A phenylalanine on one of the target's helices marked this binding site, with a valine, a lysine and an alanine close by. The target was a Stage 0 sporulation protein A homolog from Eubacteriales, and the binder was a 77-residue minibinder. Every structure and outcome here was computed, with no measured affinities behind them.

Target sequence: MQNLLIIEDNLIYSHFLVNSICKELNNIRLYSIVDTGKKALEILKKEKIDIIILDLKLPDISGIDIINYIEGNNLSQYYASIIVLTNEIDLLNQVINKKSVFTYSSKIDNINSFIDKVRELSKEKQDISLKNSIKEKISSELEYLGFDFSYIGTKYLYDCIYECYLSDTLYNINFSKHIYPILAKKYNKSQVLIKANIFQAIGQMYRTIDKDKLSTYFGYSLLDKPTTKEIIFTILQKIS

Starting binder: MSPEAKQWVADLEVAYQLAKEKAENLKNAGKYGDLEQVYRDHVAFTRQLRDELGVDEPEALREWEEYKRRAREFINQ

Backbone model:
Amino acid sequence: MQNLLIIEDNLIYSHFLVNSICKELNNIRLYSIVDTGKKALEILKKEKIDIIILDLKLPDISGIDIINYIEGNNLSQYYASIIVLTNEIDLLNQVINKKSVFTYSSKIDNINSFIDKVRELSKEKQDISLKNSIKEKISSELEYLGFDFSYIGTKYLYDCIYECYLSDTLYNINFSKHIYPILAKKYNKSQVLIKANIFQAIGQMYRTIDKDKLSTYFGYSLLDKPTTKEIIFTILQKIS
Amino acid sequence: MSPEAKQWVADLEVAYQLAKEKAENLKNAGKYGDLEQVYRDHVAFTRQLRDELGVDEPEALREWEEYKRRAREFINQ
Repeated sequence: MQNLLIIEDNLIYSHFLVNSICKELNNIRLYSIVDTGKKALEILKKEKIDIIILDLKLPDISGIDIINYIEGNNLSQYYASIIVLTNEIDLLNQVINKKSVFTYSSKIDNINSFIDKVRELSKEKQDISLKNSIKEKISSELEYLGFDFSYIGTKYLYDCIYECYLSDTLYNINFSKHIYPILAKKYNKSQVLIKANIFQAIGQMYRTIDKDKLSTYFGYSLLDKPTTKEIIFTILQKIS
Repeated sequence: MSPEAKQWVADLEVAYQLAKEKAENLKNAGKYGDLEQVYRDHVAFTRQLRDELGVDEPEALREWEEYKRRAREFINQ
């Protein structure tokens, strides 16, 4: 469920927007309607808001001030989170390129056009949330096994797992053609050097981990340290 | 040789130089007891590279045996 905040001083219009959004989009829940910028800032400081509908004209402070607060304090959770509602082209031009602004909508536009923009933002937030959840799961599995992220080989292994996850062709994946070139470009290193550092990180993990814990994790007894592919596919199975 | 086998043999040279460097550092630090592990790691790493590339050609496998022999000789110096 995604939390919606509407920052608009016309409450009748605000309820119309909420009813229209929630009628069409089942994954969005109204967190609050606020009619002042001060109330909006208090919420944004304390709460998790996914989608912000912002009128630039407010009775106490400008909607521009809210955008500047987010950017001035580096509140990256609100980057690409705002749909600006305005008919004022001059005000829009002040904010259209800000990191927190996803898009804008005119108040006189067709309501279906506005809902399509909310739907697009909602989809982008779902995609980001899924990717962040997978990144956290990969990190947690590596830490559970005792990998140390201060070593570059652990960072390379993390990236390999993530790139494998993003691939729709896990069954036929070729690491040398599909995965290691991505890392080689990202780090400006040869594939063999990347592979060597991953191999060393697995060796370091293997020397420190309880062997019963490792066998339980894999679901069978290991005779030697696992290969890079064995680690990657086992972690991918755990997080699927 | 196939492109995969050519790539693996090129990788064997890089892996050998890495093993040699690690062995030199251990010798300079007086850690002679750790040298056997450098050799075992070299063999295991190069085997993993072969398996990833799917190399089974006799000419490349002879290069691999030569690199393993050279690594053993360097470590025993």

On the binder's first helix, D11 and V14 rested against target V192. On its second, F45 lay across target V192, K195, A196 and that phenylalanine, F199. A script made each variant from the best design so far, which I'll call the parent.

E52Y replaced the binder glutamate that formed a salt bridge with target K195. The predicted outcome was a large loss of binding. The variant had no reliable placement on the target, so its contacts were unknown. Tyrosine carries no negative charge, and giving up the pairing with lysine was a plausible cause.

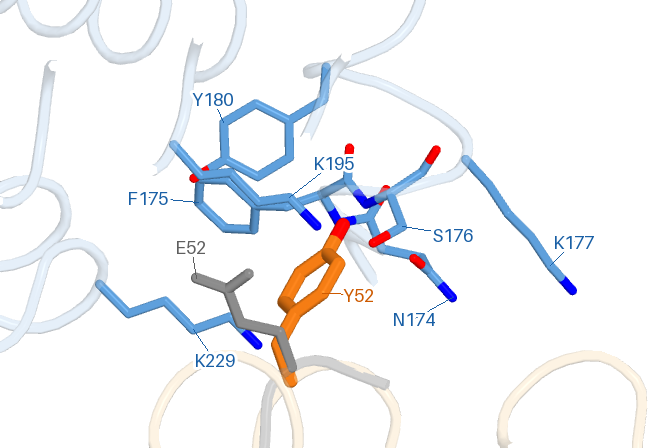
E52Y overlaid on the parent's pose near target K195, with the old side chain gray, the new one orange and target residues blue. Only one of the repeated predictions is pictured each time, with dashes for its possible hydrogen bonds; the text counts only contacts that most of the models share.

D11S shortened the aspartate that leaned on target V192. This variant was predicted to be a much weaker binder than its parent, and no convincing complex emerged. Serine has less reach and no charge, and either difference could have mattered.

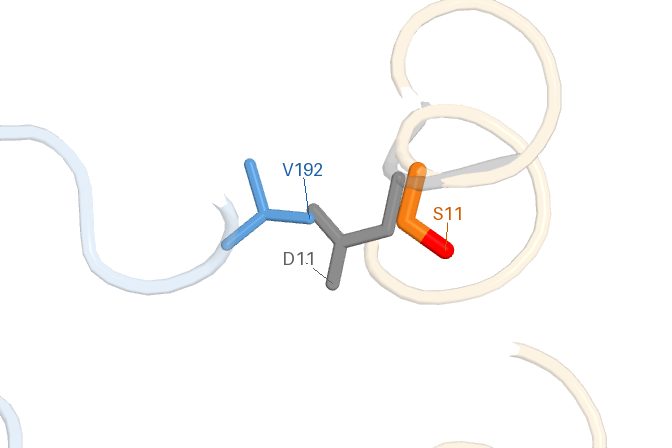
D11S beside target V192, with the variant overlaid on the parent's pose.

D41P put proline in the second helix, where the aspartate touched target F199. Predicted binding went sharply downward, and the binder's position became uncertain. Proline lacks the backbone NH that a helix uses for hydrogen bonding, so it may have distorted the helix as well as removing the acid.

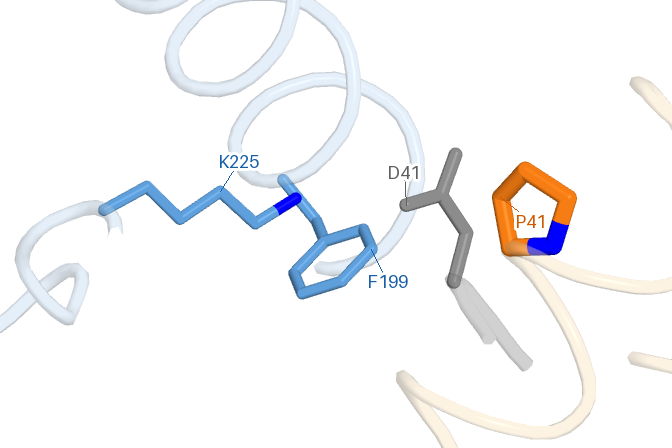
D41P with target F199 and K225.

D11G removed the side chain next to target V192 altogether. The computed consequence for complex formation was a heavy loss, again without a dependable pose. Glycine also tends to loosen helices, but together with serine it suggested that this position needed more than a tiny side chain.

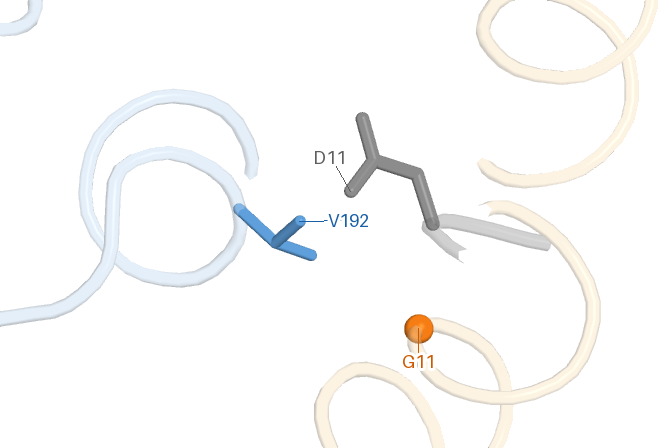
D11G next to target V192.

D34E lengthened a second-helix aspartate that made no lasting contact with the target. I'd call it a winner for predicted binding, and it became the parent. The glutamate made no lasting contact either, so the interface offered no explanation. Glutamate generally suits helices better than aspartate and may have steadied the binder.

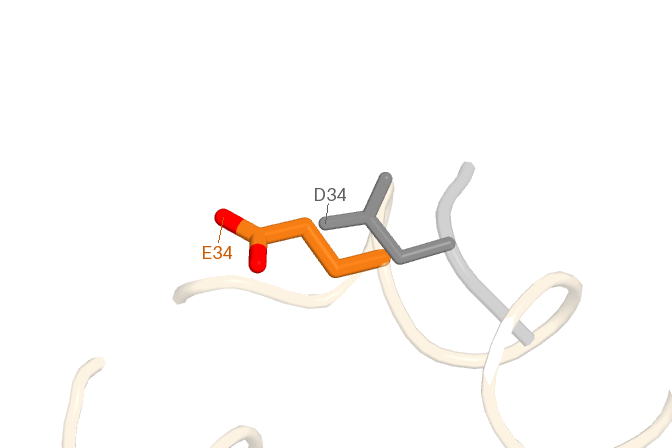
D34E, with no target residue near enough to be drawn.

V14L altered the binder valine that sat against target V192. Swapped into the parent, it impaired predicted binding. Leucine still touched V192, but binder Q48 lost a hydrogen bond to target T228, and binder L49 came away from target K195. Leucine's particular shape may have shifted how the second helix was seated.

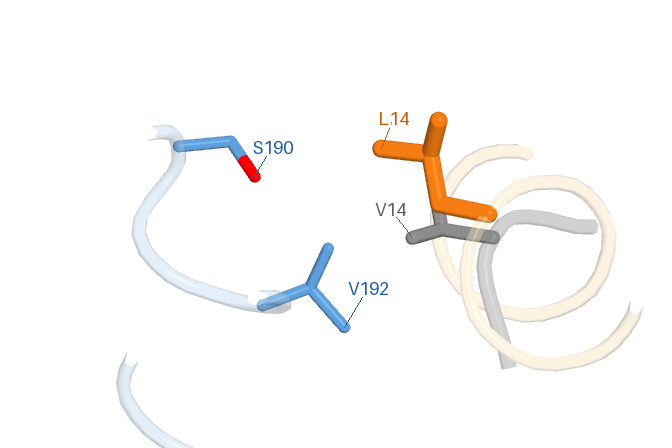
V14L with target S190 and V192.

D11E/L18Y/L49V changed binder residues that touched target V192, L193 and K195, respectively. The outcome was a steep drop in predicted binding. E11 kept V192 and added a salt bridge with K195, Y18 spread across target L193, A196, N197 and Q200, and binder K22 hydrogen-bonded to Q200.

On the second helix, however, V49 only grazed K195, A44 left target F199, and Q48 lost a hydrogen bond to target T228. Those losses may have outweighed the additions, though no single change could be blamed.

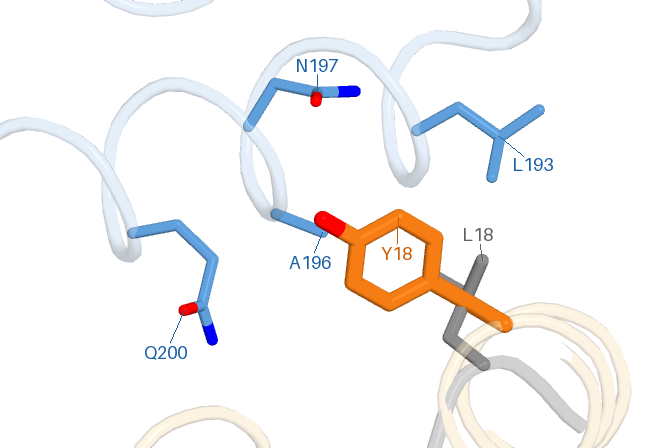
L18Y with target L193, A196, N197 and Q200.

A44Q extended a small binder residue that touched target F199. The variant was a stronger binder in the predictions and became the parent, now carrying D34E/A44Q. Glutamine kept F199, lay against target K225 and hydrogen-bonded to its backbone, while binder D41 gained a salt bridge with the same lysine. The longer side chain probably helped by reaching a loop beyond alanine's range.

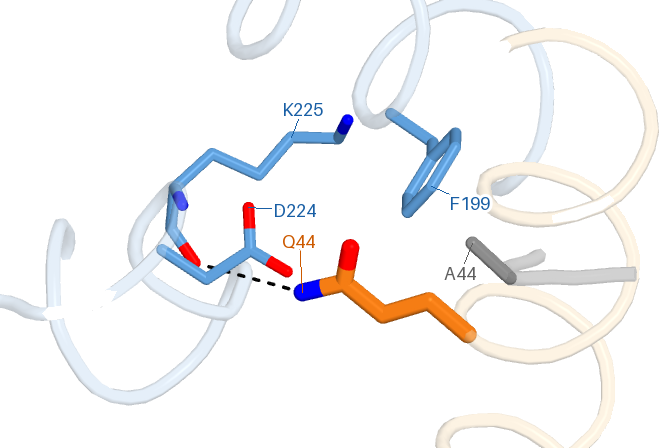
A44Q with target F199, D224 and K225.

V38L enlarged a second-helix residue with no regular target contact. Modelled binding moved far downward. Leucine made no regular contact either, yet binder D41 stopped packing on target F199 and binder Q44 on target K225. The effect seemed indirect, perhaps through altered packing within the binder.

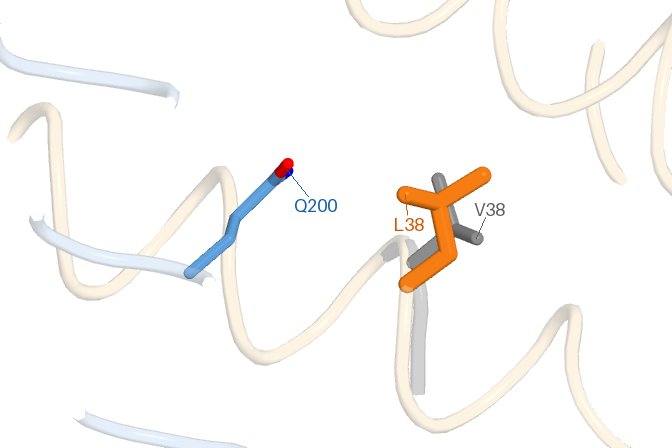
V38L near target Q200, with the parent overlaid on the new pose.

E52N exchanged the salt-bridge partner of target K195 for a shorter, neutral amide. For complex formation, the predicted result was a large loss. Asparagine held no stable contact, binder L49 left K195, and binder D41 and Q44 lost their salt bridge and packing with target K225.

Meanwhile, binder V14, L18 and K22 picked up target L193, A196 and Q200, respectively, as though the binder had tipped toward its first helix. With both tyrosine and asparagine faring badly, the charge at position 52 looked like an anchor.

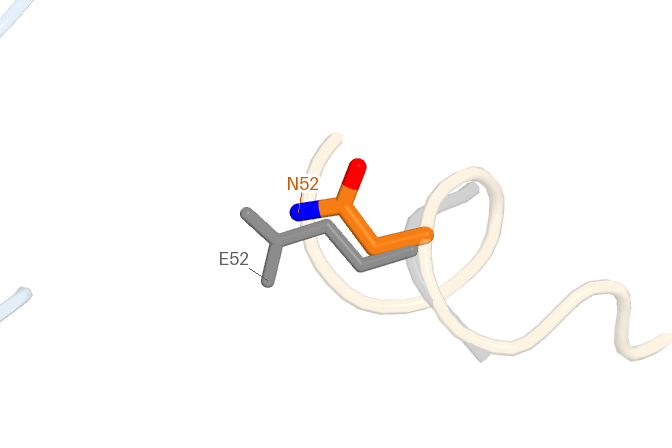
E52N, with the parent overlaid on the new pose and no target residue close enough to show.

D41Y replaced the aspartate that touched target F199 and now paired with target K225. I'd call it a loser for predicted binding, by a wide margin. Tyrosine packed against F199 and Q200 and hydrogen-bonded to the backbone of target A196. But the salt bridge was gone, as was binder Q44's packing on K225, and the ring's new contacts apparently could not compensate.

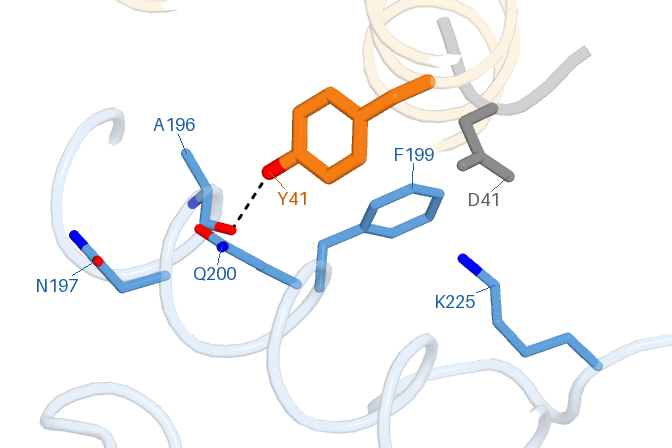
D41Y among target A196, N197, F199, Q200 and K225.

V14H/Q48L/L49Q changed the binder's contact with target V192, its hydrogen bond to the backbone of target T228, and its packing on target K195. Introduced into the parent, the set severely impaired predicted binding and left no trustworthy pose. Two hydrophobic side chains had become polar and a polar one hydrophobic, and any of these could have been a poor match.

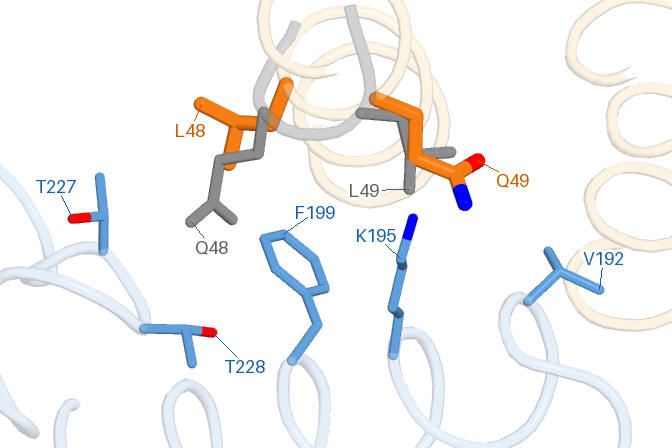
Q48L/L49Q with target V192, K195, F199, T227 and T228.

D41M offered a flexible, uncharged chain in place of the aspartate that met target F199 and K225. The outcome was a major loss of computed binding. Methionine kept F199 but could form no salt bridge, and the packing of binder Q44 on K225 and binder L49 on target K195 disappeared. Proline, tyrosine and methionine had all done poorly here, which pointed to a preference for the small acid.

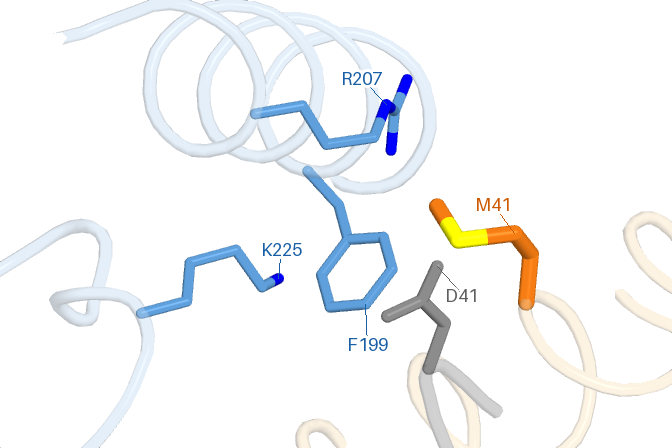
D41M with target F199, R207 and K225.

Q44M replaced the glutamine that packed on target F199 and K225 and hydrogen-bonded to the K225 backbone. It was predicted to bind about as well as the parent, which stayed in place. Methionine preserved the packing without the hydrogen bond. That suggested the earlier gain over alanine owed more to reach than to the amide.

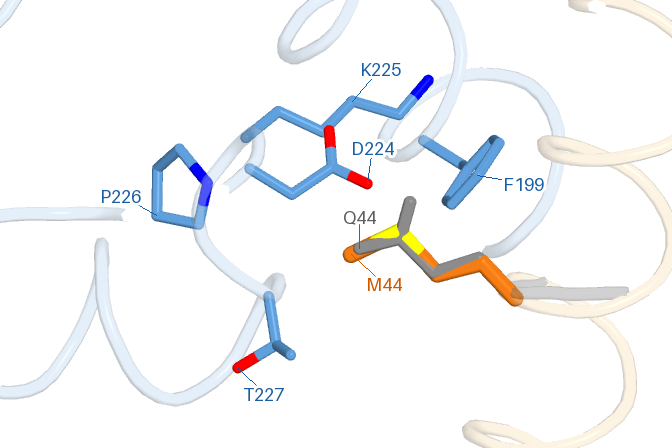
Q44M with target F199 and residues D224 to T227.

V14I/Q44F/F45W added bulk at binder 14, against target V192; at 44, against target F199 and K225; and at 45, against target K195, A196 and F199. The direction of predicted binding was steeply downward, with no credible docking. Larger rings side by side may have crowded F199, but the changes were not tested separately.

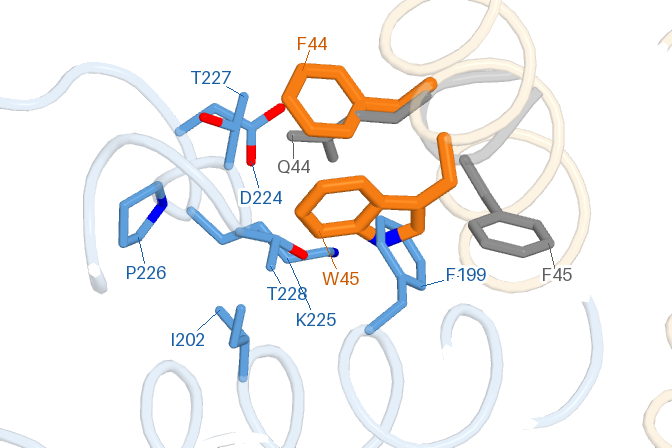
Q44F/F45W overlaid on the parent's pose, with target F199, I202 and D224 to T228.

V14F put an aromatic ring where the valine met target V192. It made no real difference to predicted complex formation, and the parent was retained. Phenylalanine touched both V192 and target L193, so there was evidently room, though little reward for filling it. Size alone therefore could not explain leucine's poorer showing.

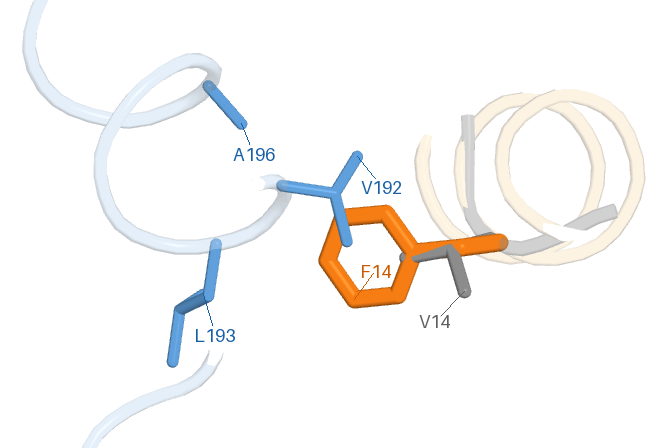
V14F with target V192, L193 and A196.

L18M changed the first-helix leucine that rested on target L193. I'd call this one a loser for modelled binding. Methionine kept L193 and also reached target A196, so the contacts did not account for the decline. Its flexible chain may have been costlier to hold in place.

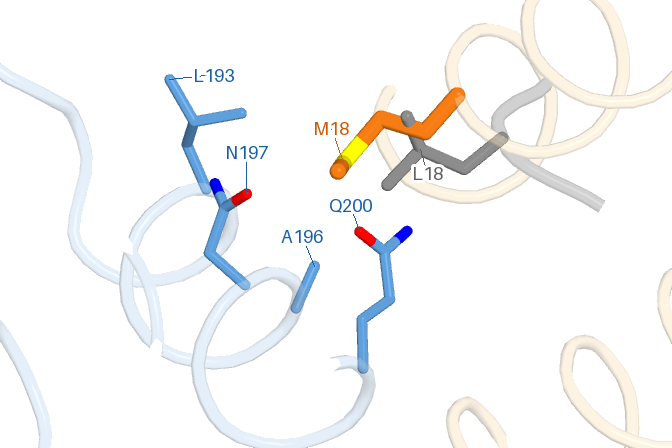
L18M with target L193, A196, N197 and Q200.

L18Y/A19Y/D51E altered that same neighbor of target L193, plus two binder residues without persistent target contacts. Swapped into the parent, the trio boosted predicted binding and was kept. Y18 covered target L193, A196, N197 and Q200 and hydrogen-bonded to N197. Y19 packed on Q200 and hydrogen-bonded to it, while E51 still had no persistent contact.

Binder V14, K22 and Q37 gained target L193, Q200 and R207, respectively. Binder Q44 let go of target K225, and D41 traded F199 and K225 for a hydrogen bond to Q200 and a salt bridge with R207. Tyrosine's ring and hydroxyl plausibly suited a patch where hydrophobic residues adjoin amides. Still, the credit belonged to the set, especially since L18Y had also appeared in a losing combination.

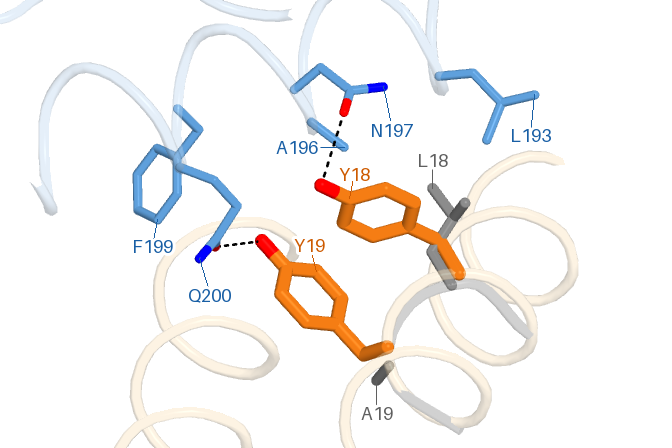
L18Y/A19Y with target L193, A196, N197, F199 and Q200, with the parent overlaid on the new pose.

That variant was the best overall, differing from the start by L18Y/A19Y/D34E/A44Q/D51E. It was predicted to bind far better than the starting design, with a confidently modelled interface.

Final binder: MSPEAKQWVADLEVAYQYYKEKAENLKNAGKYGELEQVYRDHVQFTRQLREELGVDEPEALREWEEYKRRAREFINQ

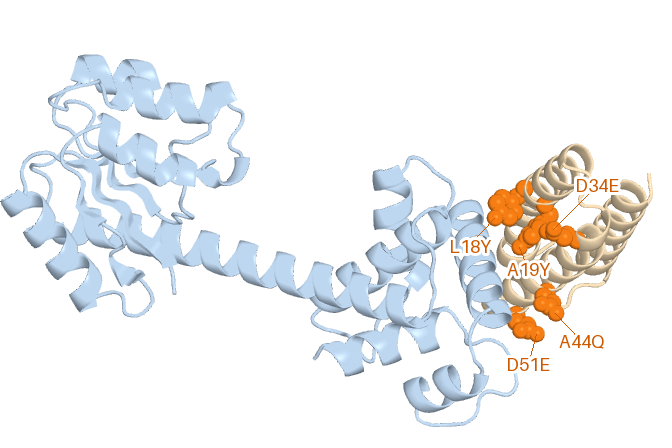
The final complex, with the target pale blue, the binder pale orange and the side chains changed from the start as orange spheres.

For this target, the predictions favored a hydrophobic center bordered by polar and charged contacts. Binder F45 covered target V192, K195, A196 and F199, although it was never varied alone. F199 also met Q48 and position 44, where a long, flexible glutamine or methionine served. Beside target V192, they favored aspartate at 11 and valine or phenylalanine at 14. Tyrosines at 18 and 19, as part of a combined change, extended the interface over target N197 and Q200.

The predictions also favored acids facing the target's basic residues: E52 for K195, and D41 for K225 or, in the final design, R207. Away from the interface, they preferred glutamate at 34 and valine at 38. They argued against neutralizing 41 or 52, shrinking 11, and putting leucine at 14 or methionine at 18. Above all, they warned against judging a change by its added contacts, since several variants reached new parts of the target while losing their hold along the second helix.